Student: The target is a bacterial MaoC-like domain-containing protein: MPIVPAEKLKDYVGQELGVSDWFVVDQDRINQFADVTEDHQFIHVDEEAAKPLFGSTIAHGFLSLSLLPHLSSQSGGLVPENVKAGINYGLDKVRFINPVPSGSKVRVRSTLKEVTEKNPGQWLLKSEAIMEIEGIDKPAYVAETLSLFIT

The starting binder is a nanobody: QVQLVESGGGLVQPGGSLRLSCAASGFDFDLSAMNWVRQPPGKGLEWVSAISWIRGGPYYADSVEGRFTIIRDNDKKMVYLQMTSLKTEDTAVYYCARVSFDLDSYSVSEPGPEGQGTQVTVSS

Co-folded model of the target and the binder:
Amino acid sequence: MPIVPAEKLKDYVGQELGVSDWFVVDQDRINQFADVTEDHQFIHVDEEAAKPLFGSTIAHGFLSLSLLPHLSSQSGGLVPENVKAGINYGLDKVRFINPVPSGSKVRVRSTLKEVTEKNPGQWLLKSEAIMEIEGIDKPAYVAETLSLFIT
Amino acid sequence: QVQLVESGGGLVQPGGSLRLSCAASGFDFDLSAMNWVRQPPGKGLEWVSAISWIRGGPYYADSVEGRFTIIRDNDKKMVYLQMTSLKTEDTAVYYCARVSFDLDSYSVSEPGPEGQGTQVTVSS
Repeated sequence: MPIVPAEKLKDYVGQELGVSDWFVVDQDRINQFADVTEDHQFIHVDEEAAKPLFGSTIAHGFLSLSLLPHLSSQSGGLVPENVKAGINYGLDKVRFINPVPSGSKVRVRSTLKEVTEKNPGQWLLKSEAIMEIEGIDKPAYVAETLSLFIT
Repeated sequence: QVQLVESGGGLVQPGGSLRLSCAASGFDFDLSAMNWVRQPPGKGLEWVSAISWIRGGPYYADSVEGRFTIIRDNDKKMVYLQMTSLKTEDTAVYYCARVSFDLDSYSVSEPGPEGQGTQVTVSS
């Protein structure tokens, strides 16, 4: 993970920041997410009913998105020197593209898209995050993520 | 304008073979699980086989497993049912059906026949 002077963050625009390790999205995790979000649609929790449609149950789209902070931390990233705080500043956009079948391996590939100094010492980084699914050509989603660094 | 057009049915003797075809248009075939269902004379619909666009399958009803093969051709947007070792009990109108995944609602469409079907008659 490079640590650079804040004024040099823009030099990395357009560059791939990293790729996470593969992560298994298993049925136990899906069941727990269903419980905590109260989303027990049969496609997530009923293997027999879901199997003819997807070969298995599928993860909630938001479960897959919620893995993003963990997976992004594995891939490294761009951090300004002398950072005092790093804040998850939300997302500008999420586009779901394909479901994640239970038991699949996923990973996140990140590319820096934009750097903005919102206020003195407040650096907003926009990145494109693509969640890839092992063995499936189309990704689970493409997201535009926002990180705010206070220096 | 979803369209599912079944063809390839006919009259065949017990032990014979047929290949059914289903031409699909008007929906995102690449996000749809495709199915064959059948309606025997005087009875309700009965599920026969399924094949997904993603992982898993194909899948078959117990009554046809080992005798029928479902095939999907994504380039041509076609689904086939290769039937062998046909029995009189296989006599039915055969329909293809889709279950489409909706990315906006993160849910599936209601399943069901949308075409006119193709008649298969197995008789001596």

Where do they meet?

Tutor: Mostly at target loops and helices. Numbering each chain sequentially, without an antibody scheme, binder Trp53, Ile54, Phe101 and Val108 surround target Phe54, while binder Leu103 and Tyr106 reach target Phe96. All structures and outcomes here are computed predictions, with nothing measured in a lab.

Student: The first design has glutamine in place of Leu31 and leucine in place of Tyr106. Leu31 grazes target Ile97 and Asn98; Tyr106 rests against target His44, His60, Gly61 and Phe96. What happens?

Tutor: Computed binding goes down sharply, and the binder has no reliable placement. Leucine may not fill the ring's space, though either substitution could be responsible.

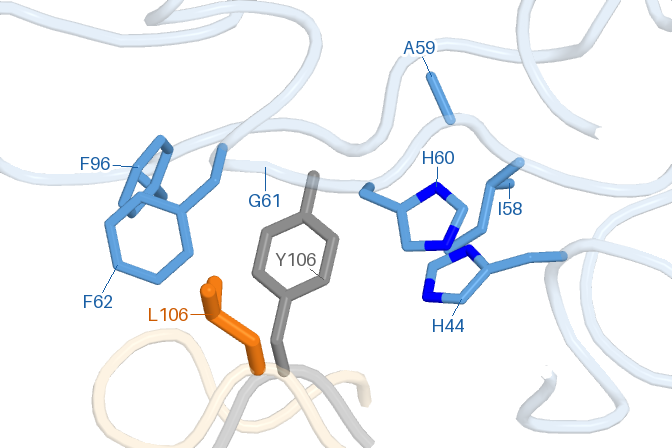
Leucine (orange) in place of binder Tyr106 (gray), with target residues in blue, including His44, His60 and Phe96. Dashes in these pictures mark polar contacts in a single prediction; the description keeps to bonds found in a majority of the models.

Student: What about leucine in place of Ile54, which touches target Phe54, Pro99, Pro101 and Ile136, and proline in place of Leu103, which touches target Phe96 and Ile97?

Tutor: Predicted binding is improved, making this the best design so far, and both substitutions carry forward. Leu54 touches only target Phe54, while Pro103 keeps both partners. The contacts don't explain the gain; perhaps proline stiffens its loop.

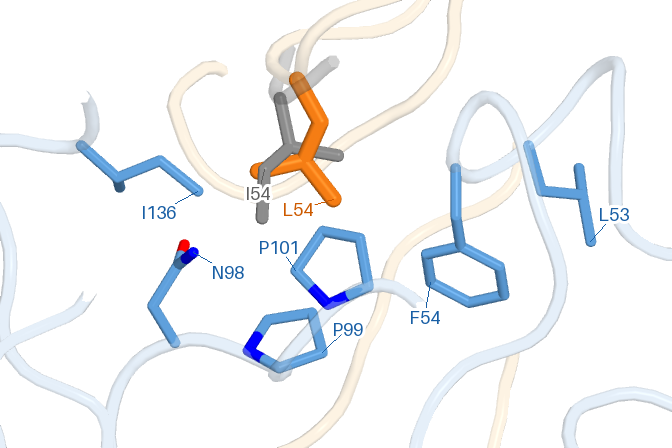
Leucine in place of binder Ile54, near target Phe54, Pro99 and Pro101.

Student: Next come lysine in place of Phe101, which meets target Phe54, Ile58 and Pro99, and histidine in place of Tyr106, beside the target's histidines.

Tutor: The pair is predicted to be very damaging, with no dependable pose. Burying lysine's charge among hydrophobic residues is probably costly, and histidine may contribute.

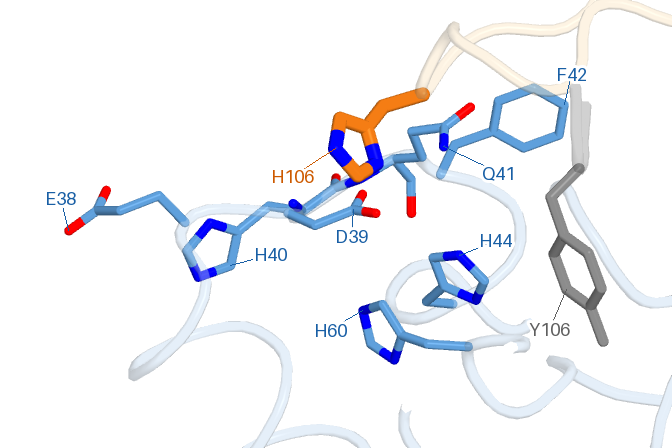
Histidine in place of binder Tyr106, overlaid on the earlier pose, near target Asp39, His44 and His60.

Student: And isoleucine back in place of Leu54, against target Phe54, with tyrosine in place of Val108, against target Phe42, Ile43, Leu53 and Phe54?

Tutor: That design is far less likely to bind, by the model, and its placement is uncertain. Isoleucine fits in the starting design, so I suspect tyrosine crowds valine's hydrophobic niche.

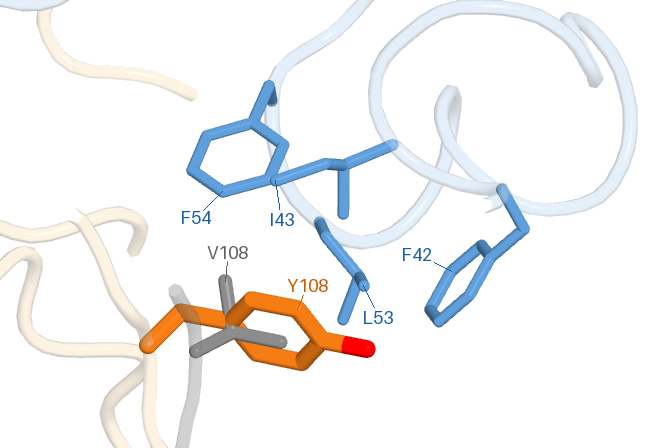
Tyrosine in place of binder Val108, among target Phe42, Ile43, Leu53 and Phe54.

Student: Arg55 now hydrogen-bonds to target Ser104, and Tyr106 has its original neighbors. How about lysine in place of Arg55 and phenylalanine in place of Tyr106?

Tutor: Predicted binding is greatly reduced. Lys55 loses that bond and touches target Gly135, while Phe106 keeps tyrosine's contacts. The lost bond, the missing hydroxyl or both could matter.

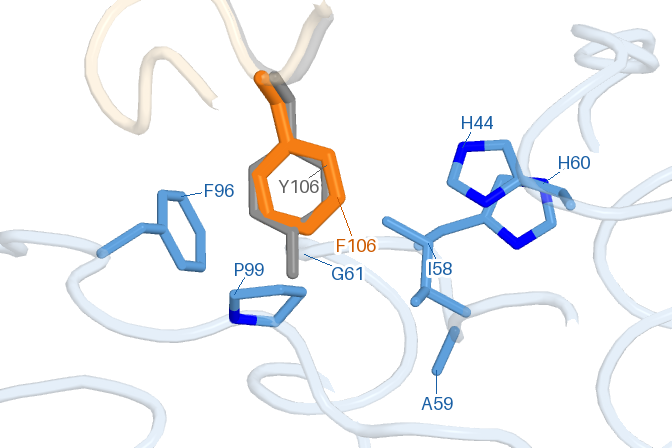
Phenylalanine in place of binder Tyr106, near target His44, His60, Gly61 and Phe96.

Student: Suppose we have tryptophan in place of Pro103, against target Phe96 and Ile97, and tyrosine in place of Ser107, which skims target Gln41 and Ile43.

Tutor: Computed binding goes far down, and no convincing complex emerges. Two bulky rings may be more than this loop can fit against the target.

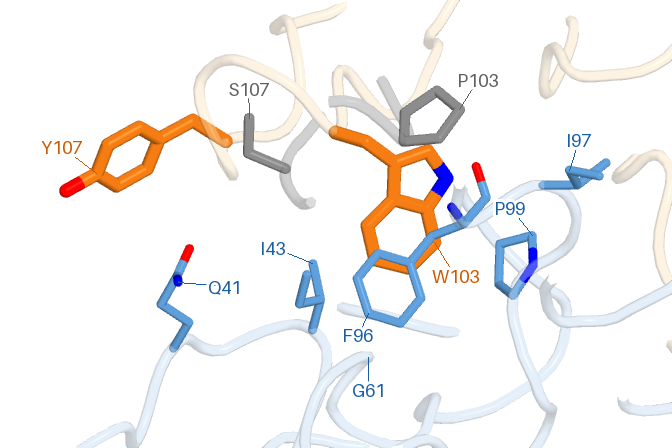
Tryptophan and tyrosine in place of binder Pro103 and Ser107, near target Gln41, Ile43, Phe96 and Ile97.

Student: Trp53 lies against target Phe54 and Pro99 and hydrogen-bonds to target Asn98. What of leucine in place of Trp53, with valine in place of Arg55, the partner of target Ser104?

Tutor: Together they are predicted to be severely damaging, leaving the pose unresolved. Neither new side chain can hydrogen-bond, which may contribute.

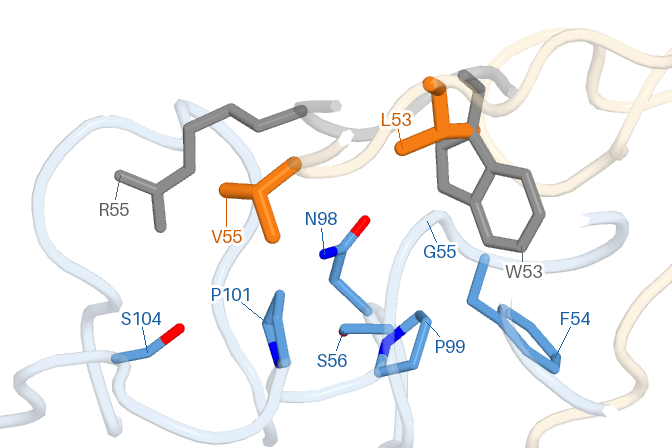
Leucine and valine in place of binder Trp53 and Arg55, near target Phe54, Asn98 and Ser104.

Student: And valine in place of Leu31, at the edge by target Ile97, Asn98 and Lys138, with methionine in place of Tyr106, by the target's histidines?

Tutor: By the model, this is much less likely to bind. There is no trustworthy pose to inspect, but flexible methionine may be a poor stand-in for a flat ring.

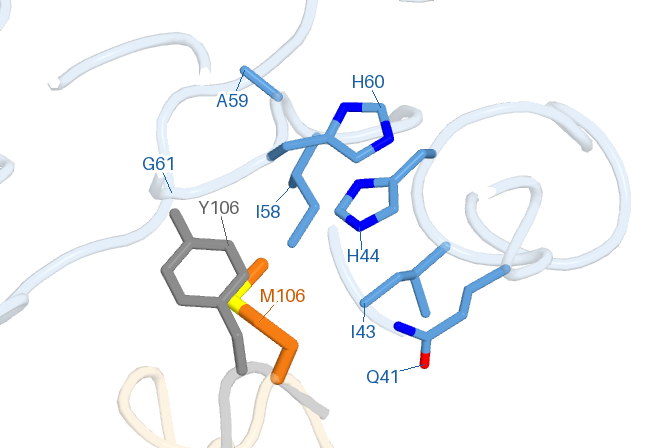
Methionine in place of binder Tyr106, near target His44, His60 and Gly61.

Student: Another design has tryptophan in place of Asp30, which brushes target Lys138, and tyrosine in place of Trp53, by target Phe54, Asn98 and Pro99.

Tutor: Predicted binding is heavily reduced, with no clear placement. Losing an acid near a lysine could hurt, as could reshaping the ring at binder position 53.

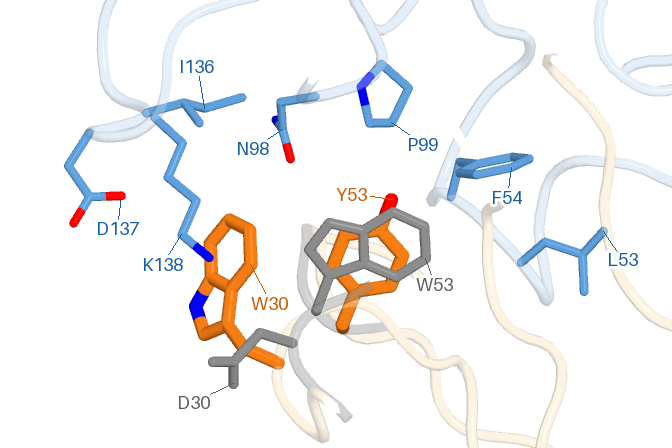
Tryptophan and tyrosine in place of binder Asp30 and Trp53, near target Phe54, Asn98 and Lys138.

Student: What about methionine in place of that same Trp53, and lysine in place of Gly57, which has no consistent target contact?

Tutor: Computed binding goes up, so this becomes the best design so far and both substitutions stay. Met53 nestles against target Leu53 and Phe54, forming a backbone-to-backbone hydrogen bond with the former. Lys57 reaches target Gly55, and Leu54 gains target Pro99. The bond to target Asn98 disappears, as does binder Ser52's bond to target Leu53. Methionine's flexibility may let the loop settle closer, but lysine could equally deserve credit.

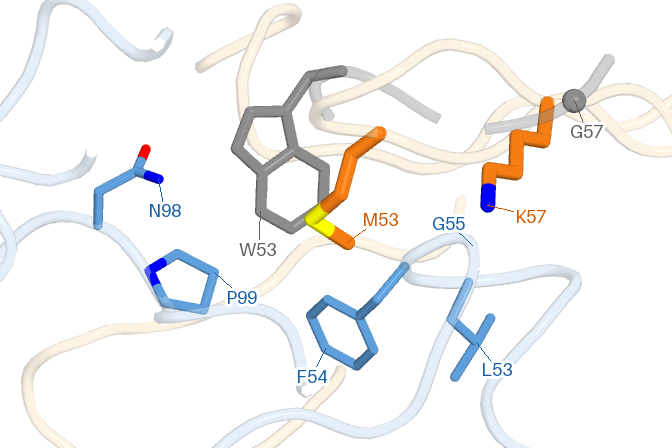
Methionine and lysine in place of binder Trp53 and Gly57, near target Leu53, Phe54 and Gly55.

Student: Now take isoleucine in place of Leu31, lightly touching target Ile97, Asn98 and Pro99, and alanine in place of Ser107, just reaching target Gln41.

Tutor: Predicted binding is reduced. Ile31 only grazes target Asn98, Ala107 has no lasting contact, and Leu54 loses target Phe54. Changes at the rim may shift the central packing.

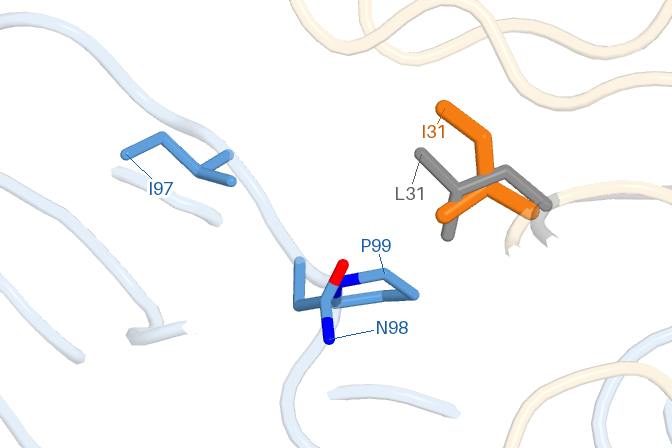
Isoleucine in place of binder Leu31, near target Ile97, Asn98 and Pro99.

Student: How about tyrosine in place of Leu54, now against target Phe54, Pro99 and Pro101, and serine in place of Tyr106, still by the target's histidines?

Tutor: Computed binding goes down steeply. Tyr54 merely brushes target Lys138, Ser106 skims target Gln41 and Ile43, and Val108 loses target Phe42 and Phe54. Enlarging one side chain while shrinking the other seems to unseat the binder.

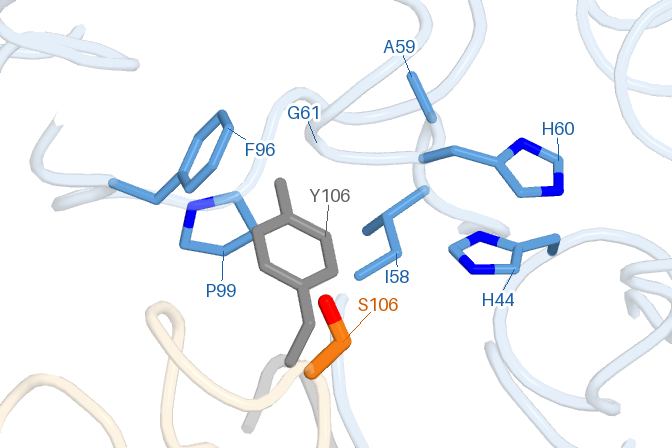
Serine in place of binder Tyr106, near target His44, His60 and Phe96.

Student: And threonine in place of Ile51, which grazes target Pro52, with glutamate in place of that same Tyr106?

Tutor: That is predicted to be damaging. Thr51 keeps the light contact. Glu106 hydrogen-bonds to target His44 and the backbone of target Gly61, but sits near negatively charged target Asp39. Phe101 gains target Ile43 and binder Asp104 bonds to target Phe96's backbone, while Val108 loses target Leu53 and Phe54. Repulsion and lost packing probably outweigh the new bonds.

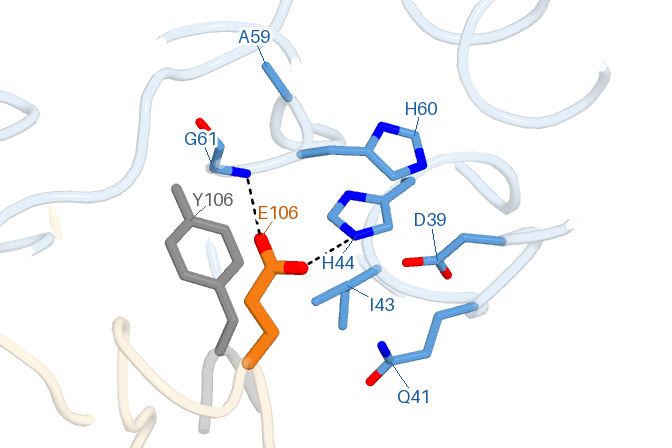
Glutamate in place of binder Tyr106, near target Asp39, His44 and Gly61.

Student: What follows from leucine in place of Met53, against target Leu53 and Phe54, and phenylalanine in place of Tyr59, against target Lys51 and Pro52?

Tutor: Predicted binding is essentially unchanged, so neither is carried forward. The new leucine keeps the backbone bond and target Phe54, and Phe59 keeps both neighbors, suggesting the hydroxyl is dispensable. Leu54 trades target Phe54 for target Ile136. Since leucine is tolerated here, its earlier pairing may have suffered mainly from losing Arg55, though the surrounding sequence differs.

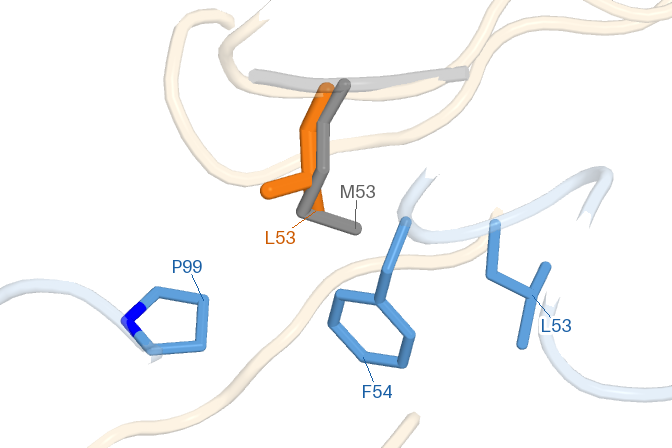
Leucine in place of binder Met53, near target Leu53, Phe54 and Pro99.

Student: Then phenylalanine in place of Leu31, at the rim by target Asn98, and methionine in place of Phe101, against target Phe54, Ile58 and Pro99?

Tutor: The model finds this far less likely to bind and cannot place it reliably. The patch may need Phe101's ring, or the added bulk may crowd the rim.

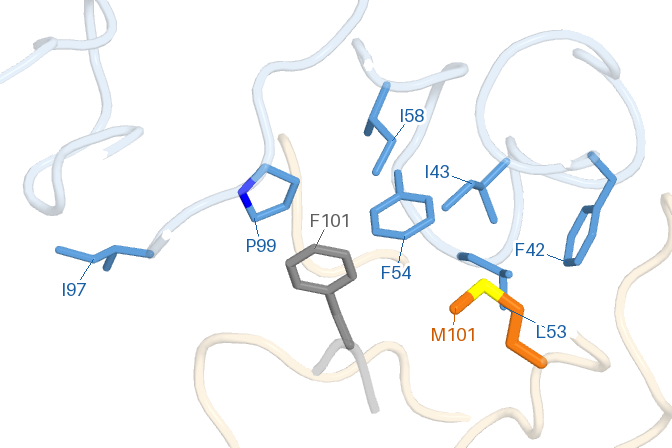
Methionine in place of binder Phe101, overlaid on the earlier pose, near target Phe54, Ile58 and Pro99.

Student: Which design is best overall?

Tutor: The one with leucine in place of Ile54, proline in place of Leu103, methionine in place of Trp53 and lysine in place of Gly57. Its predicted binding is greatly improved over the start, with a confidently modelled interface: QVQLVESGGGLVQPGGSLRLSCAASGFDFDLSAMNWVRQPPGKGLEWVSAISMLRGKPYYADSVEGRFTIIRDNDKKMVYLQMTSLKTEDTAVYYCARVSFDPDSYSVSEPGPEGQGTQVTVSS

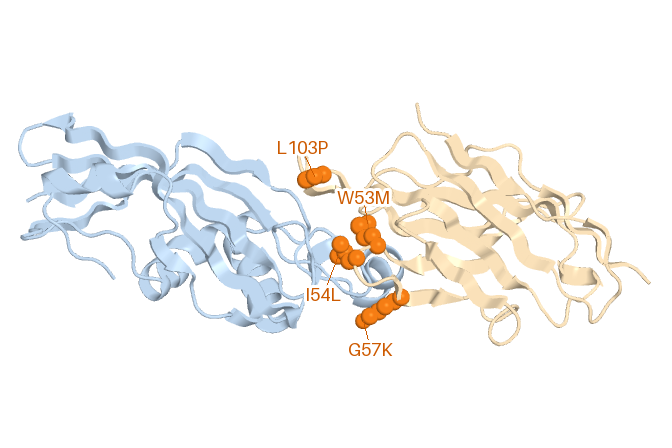
The final complex, with the target pale blue, the binder pale orange and the substituted side chains as orange spheres.

Student: So what does this target want from a binder?

Tutor: The predictions favor hydrophobic packing around target Leu53 and Phe54, from methionine or leucine at binder position 53, Leu54, aromatic Phe101 and compact Val108. They also favor Pro103 against target Phe96 and Ile97, and Tyr106 beside target His44 and His60. Around these, Arg55 hydrogen-bonds to target Ser104, binder Asp28 forms a salt bridge with target Lys138, Lys57 meets target Gly55, and a ring at binder position 59 covers target Lys51 and Pro52.

They argue against replacing Tyr106, Phe101 or Arg55, adding large rings at binder positions 54, 103, 107 or 108, and putting negative charge near target Asp39. Because the substitutions come in pairs, each single-position preference remains an inference.